Student: The target is a DUF222 domain-containing protein from Amycolatopsis: CGVSGQRILEPPQELWRAGARELAHGVVERLSVARQALAEVGQFLVEIESRGPMELFGHGSTAGWFAETARISPNEARDTVARALALNESRNLDGTPAPAFAPIAGAAAAEGDLGHQQLDPILAVLKKIPDDASADDRTGAEQILVTLARHAGPQEISNVGAELLAHLDPDGNE

The starting design is a 77-residue minibinder: SNIFKEILKALQKITAFFEKLEEELEDYAEYKKENGDDDDDDDDDNLFEIILTELRKALSAALAKVVKTLLRYEKKR

This is the structural model for those sequences.
Amino acid sequence: CGVSGQRILEPPQELWRAGARELAHGVVERLSVARQALAEVGQFLVEIESRGPMELFGHGSTAGWFAETARISPNEARDTVARALALNESRNLDGTPAPAFAPIAGAAAAEGDLGHQQLDPILAVLKKIPDDASADDRTGAEQILVTLARHAGPQEISNVGAELLAHLDPDGNE
Amino acid sequence: SNIFKEILKALQKITAFFEKLEEELEDYAEYKKENGDDDDDDDDDNLFEIILTELRKALSAALAKVVKTLLRYEKKR
Repeated sequence: CGVSGQRILEPPQELWRAGARELAHGVVERLSVARQALAEVGQFLVEIESRGPMELFGHGSTAGWFAETARISPNEARDTVARALALNESRNLDGTPAPAFAPIAGAAAAEGDLGHQQLDPILAVLKKIPDDASADDRTGAEQILVTLARHAGPQEISNVGAELLAHLDPDGNE
Repeated sequence: SNIFKEILKALQKITAFFEKLEEELEDYAEYKKENGDDDDDDDDDNLFEIILTELRKALSAALAKVVKTLLRYEKKR
């Protein structure tokens, strides 16, 4: 069931005694759990956007409400909502599902594999893919970037993304 | 496109190979810690983590290079 896919982490204890392996594992495991929770925050933000922040909270925008609720800058709130909307399935006005812009990246984020540091460069590349590129090419590019992002940082993601774009849009001149 | 499928297949093979190596190193480090005789287990932990760090750097570089190399090869054809 759902319990088999999650870990419950013990609070850090006696870290002054921990060896390098325990410290490294502790960092990675907790980073993953934090990223999973942040991905879930994104899912709630998508639902708020879909139902309407004015109706739910009397607020003019989801990002404005989130900035106040989380006590973060308006820029960070707008970025967080935009990322959430790109990564997650939503609903059309008639109640039918609207697919995510980047569902492969969204799934990796939900697993705790990626944070915004990797997700944002991926999304930036995907937004630049020409509209006439095939669905297979869009999916392939996303899958390549997500696979890379599990093992590389933002700069390498952007560099490889530029190579993918050059292949897909040789006249684009970005 | 067919080239993106080929690239992805190569990336998946490379990651699978490195993940297996990392797992075997982690298993060996755990085995040695549980069955090792020396009180200097901290030095062994440090060494294994240094090796894993270098392995992860190699993986990162390999994945990026494979994408670039295969894209450039396809352009030449």

Where do they meet?

Tutor: Two binder helices lie across a mostly helical site. Binder F4 nestles among target D137, G140, A141, I144, L164, H167 and L168. Binder L59 and L63 rest against target H151, while binder K68 and R72 form salt bridges with target E156 and E163, respectively. Binder E26 and E30 pair with target R21. All structures and binding effects here come from prediction, so they are plausible guesses rather than measurements.

Student: What does the first step, S60H+A64W+K68R, do to the binder?

Tutor: It underperforms the start in silico. The bulky W64 reaches target N159 and V160, but H60 loses serine's hydrogen bond to the target H151 backbone, and R68, though still positive, drops the salt bridge to target E156. Those polar losses may outweigh the new packing.

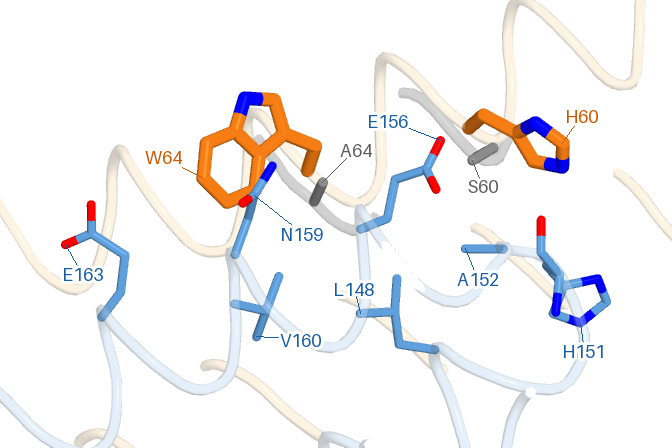
A64W and S60H near target H151, E156, N159 and V160, with old side chains gray, new ones orange and target residues blue. These views use one predicted model apiece and draw its polar contacts as dashes; the text goes by what most predictions agree on, which may be fewer bonds.

Student: And E26D+L59S+E74A?

Tutor: That comes out far behind the start in the prediction. D26 keeps its links to target R21 and H25, and position 74 remains peripheral. The small, polar S59 gives up most of leucine's contact with target H151, a plausible cost, although the salt bridge from binder K68 to target E156 also disappears.

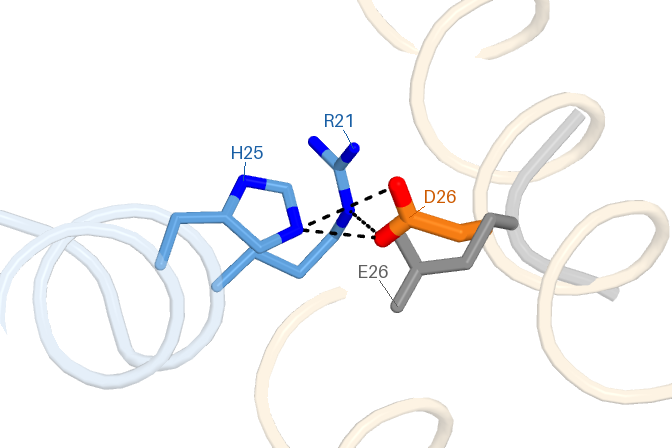
E26D beside target R21 and H25.

Student: How about K9E+N46V+L59R?

Tutor: It is predicted to weaken binding. Binder positions 9 and 46 have little or no target contact either way. R59 stays against target H151 and adds a hydrogen bond, but elsewhere binder A29 and E30 lose their hold on target R21. No single replacement can be blamed.

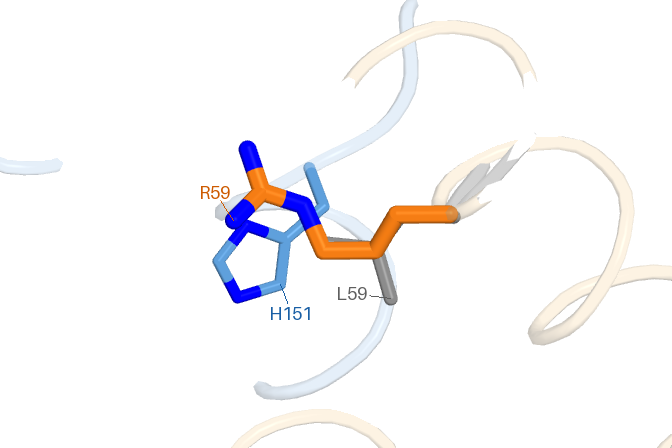
L59R beside target H151.

Student: What happens with E6K+T15I+K76A?

Tutor: It draws level in silico, so the start remains the incumbent. I15 settles against target H151, which threonine only grazes, while binder positions 6 and 76 stay off the interface. Losses elsewhere, including binder L11's contact with target I144, may cancel the gain.

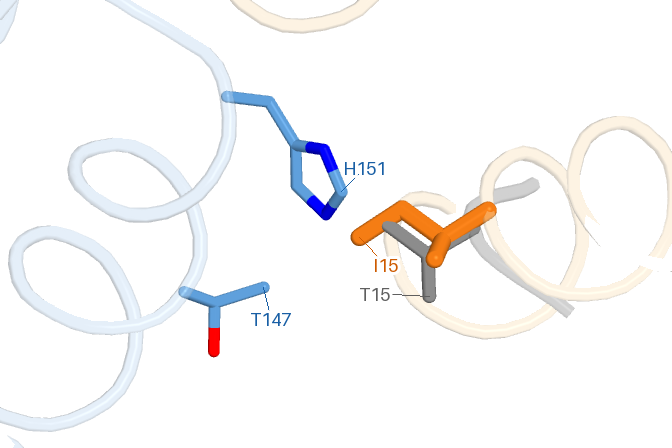
T15I near target T147 and H151.

Student: What about F4L+S60H+L71Q?

Tutor: It underperforms by a wide margin in silico. L4 retains target D137, I144 and H167 but misses the rest of phenylalanine's pocket. Q71 hydrogen-bonds to target E163 while letting go of L164 and H167, and H60 switches its hydrogen bond to target E156. The new polar contacts seem a poor exchange for nonpolar packing.

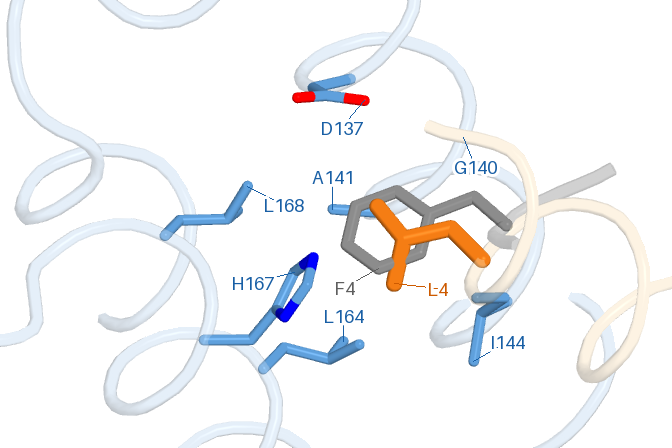
F4L among target D137, I144, L164, H167 and L168.

Student: And F4Q+I7L+Q12L?

Tutor: This is predicted to weaken binding greatly. Q4 hydrogen-bonds to the backbone of target D137 but loses the ring's contacts with target L164, H167 and L168. L7 still meets target I144, and L12 only skims target T147, so the underfilled pocket is the likeliest cause.

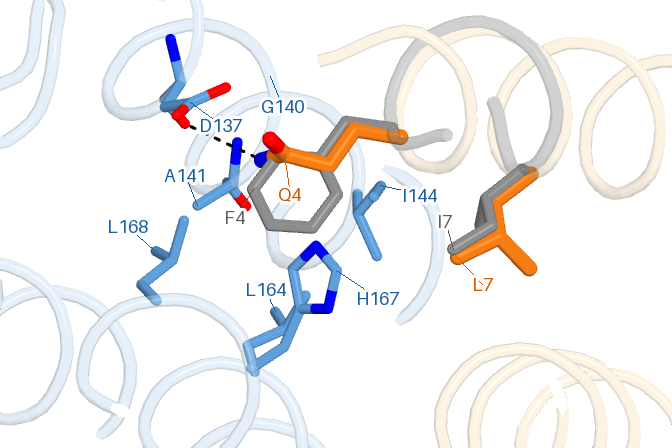
F4Q and I7L near target D137, I144, L164 and H167.

Student: How does E26D+E49V+V67I fare?

Tutor: It outperforms the start in silico and becomes the incumbent. I67, one carbon larger than valine, keeps target I144 and V160 and also reaches L148, probably filling that hydrophobic patch better. V49 keeps the contacts with target A20 and R21. D26 loses its salt bridge to target R21, while binder D45 gains one. The credit belongs to the set, and all three carry forward.

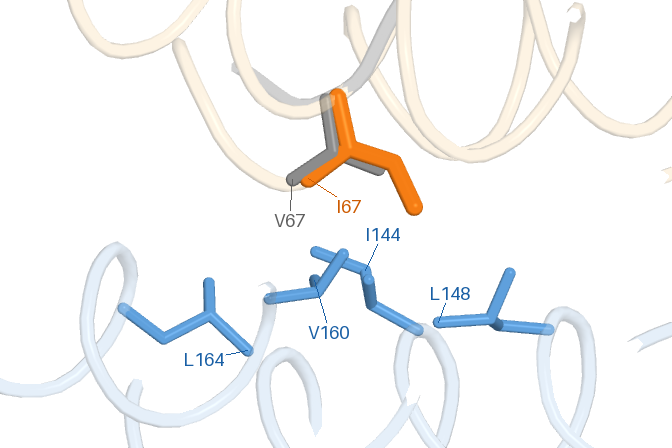
V67I among target I144, L148, V160 and L164.

Student: From there, what does T15I+A64E+K68I do?

Tutor: It is predicted to strengthen binding, so these three join the incumbent. I15 leans on target H151. E64 gains a hydrogen bond to target N159, despite sitting near the like-charged target E156. I68 gives up the salt bridge to E156 and lies against target V160 and E163. The added packing and hydrogen bond may outweigh the less favorable charges.

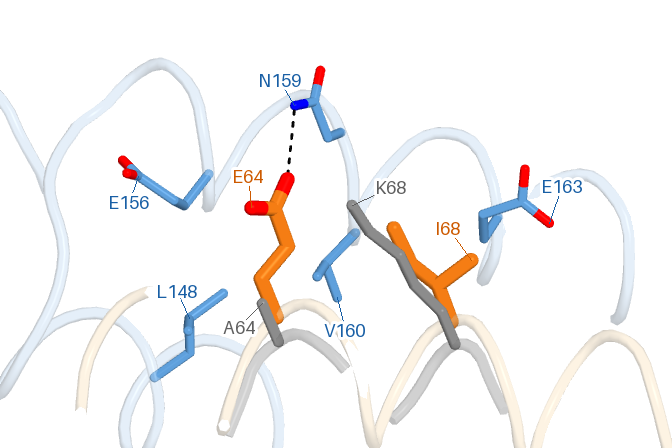
A64E and K68I near target E156, N159, V160 and E163.

Student: What about I15A+L59F+E64Q?

Tutor: It comes out behind the new incumbent in the prediction. F59 maintains contact with target H151, and Q64 keeps the hydrogen bond to target N159 while removing the like-charge pairing. Neither looks harmful from its contacts, which points tentatively to A15, whose methyl group scarcely reaches H151.

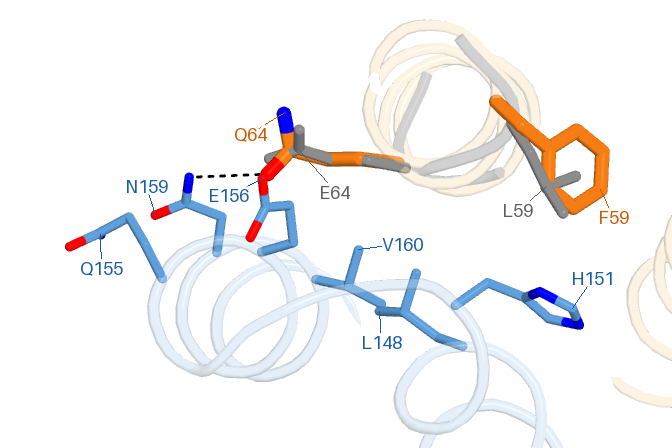
E64Q and L59F near target H151, E156, N159 and V160.

Student: And I7E+S60Q+R72H?

Tutor: That step underperforms heavily in silico. E7 largely withdraws from target I144, putting a charge where a hydrophobic side chain fits, and binder I67 loses I144 too. H72 trades the salt bridge with target E163 for a hydrogen bond. Q60 gains a hydrogen bond to target E156, apparently too little to compensate.

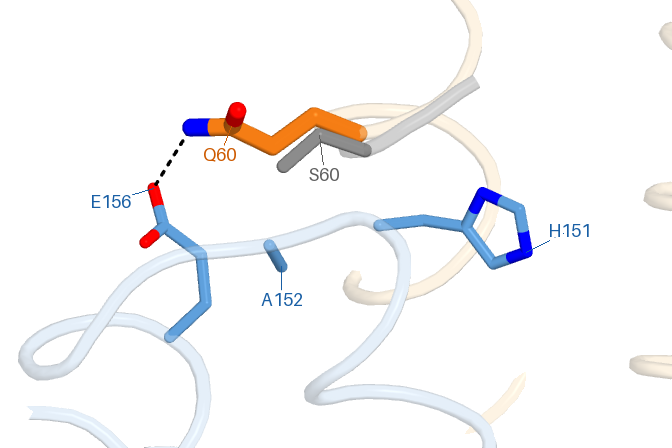
S60Q near target H151, A152 and E156.

Student: What comes of D37P+S60A+K76A?

Tutor: Predicted binding is essentially unchanged, and the incumbent stays. Binder position 37, in a loop, and position 76 have no lasting contact with the target. A60 sits against target A152 just as serine does, suggesting that the hydroxyl is dispensable here.

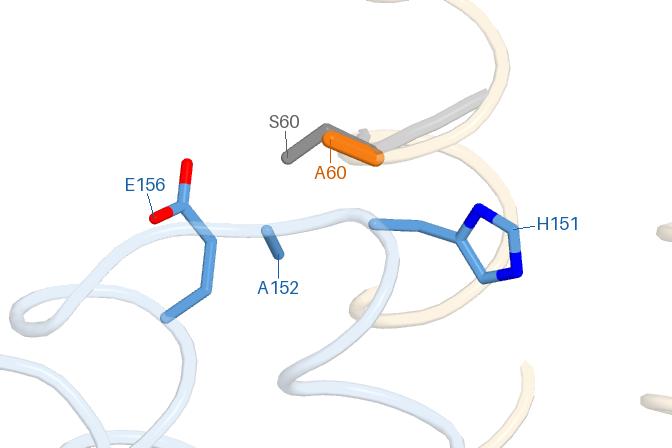
S60A near target H151, A152 and E156.

Student: How about L8E+E30D+L63H?

Tutor: The prediction puts it behind the incumbent. E8 gains a hydrogen bond to target T147 but loses leucine's contact with target I144, and H63 shifts from target H151 to L148. D30 preserves the salt bridge to target R21, so swapping two interface leucines for polar residues is the more likely cost.

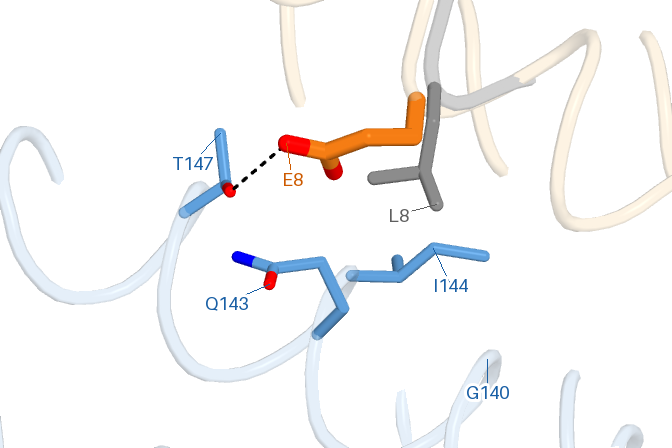
L8E near target G140, Q143, I144 and T147.

Student: What does F4V+A29D+N46K give?

Tutor: It is predicted to weaken binding. Of the target pocket, V4 holds only G140 and I144, probably because it is too small. D29 forms a salt bridge with target R21, but binder E30 loses its own, and binder D45 loses its hydrogen bonds to the target backbone there. K46 stays marginal.

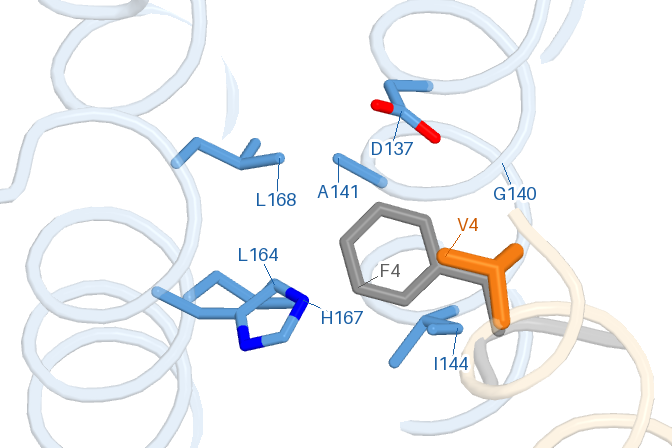
F4V among target G140, I144, L164, H167 and L168.

Student: And F4N+V49I+E64M?

Tutor: It underperforms the incumbent in silico. The small, polar N4 likewise keeps only target G140 and I144. I49 meets the same target residues as valine, and M64 gains target V160 but forfeits the hydrogen bond to N159. The missing ring is again a suspect, though not the only one.

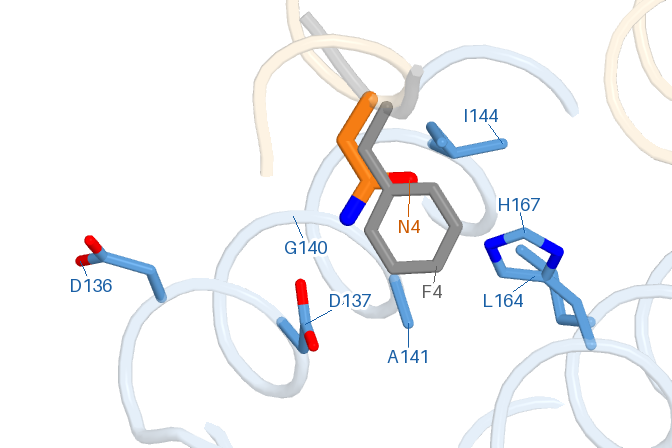
F4N among target D137, G140, I144 and H167.

Student: What happens with T53A+R56A+S60A?

Tutor: It ties in the prediction, leaving the incumbent in place. Binder position 53 is off the interface, position 56 only brushes target H151 before and after, and A60 keeps target A152. The trimmed atoms appear to contribute little.

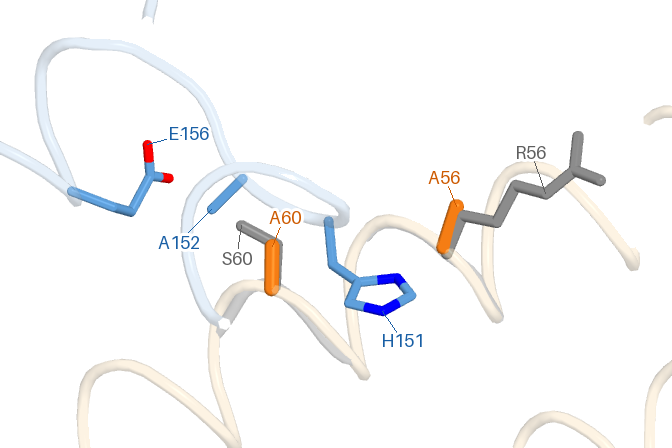
S60A and R56A near target H151, A152 and E156.

Student: What about V49I+L59V+S60F?

Tutor: It comes out far behind in the prediction. I49 keeps target A20 but loses R21, and the shorter V59 falls away from target H151. F60 meets H151 in place of target A152. Thinner packing at binder position 59 and too much bulk at 60 could both contribute.

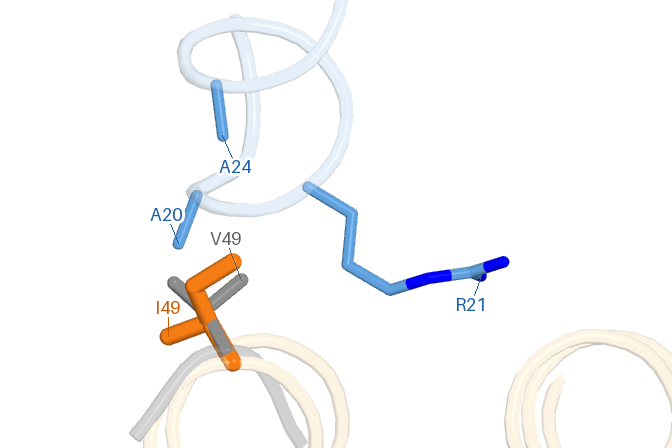
V49I near target A20, R21 and A24.

Student: Which design is best overall?

Tutor: The incumbent carrying T15I+E26D+E49V+A64E+V67I+K68I. It outperforms the start in silico, and its interface is predicted with confidence. Its sequence is: SNIFKEILKALQKIIAFFEKLEEELDDYAEYKKENGDDDDDDDDDNLFVIILTELRKALSAALEKVIITLLRYEKKR

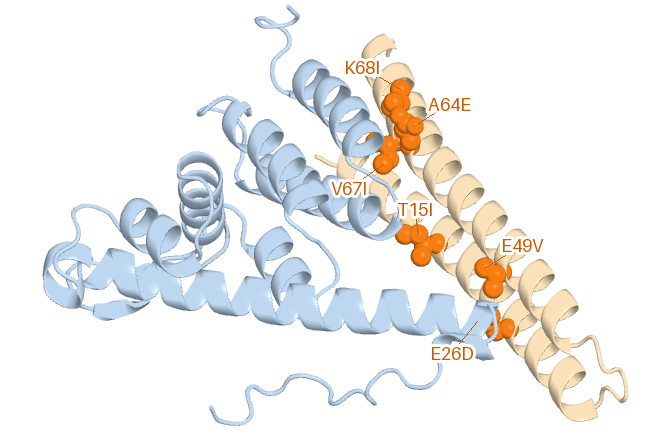
The final complex, with the target pale blue, the binder pale orange and side chains that differ from the start as orange spheres.

Student: So what does this target want from a binder?

Tutor: The replacements come in groups, so any rule for one position is an inference. The predictions favor a well-filled hydrophobic interface: phenylalanine at binder position 4 for the pocket between target I144 and L164, with binder I7, L8 and L71 around it. They also favor isoleucines at binder positions 67 and 68 near target V160, and binder I15, L59 and L63 around target H151.

Among polar contacts, the favored design pairs binder E64 with target N159, binder R72 with target E163, and binder E30 and D45 with target R21, which binder V49 also touches. Binder position 60 does best small, as serine or alanine.

The predictions disfavor shrinking binder F4, putting bulk at position 60, and making the hydrophobic contact residues shorter or polar, even when that brings a new hydrogen bond.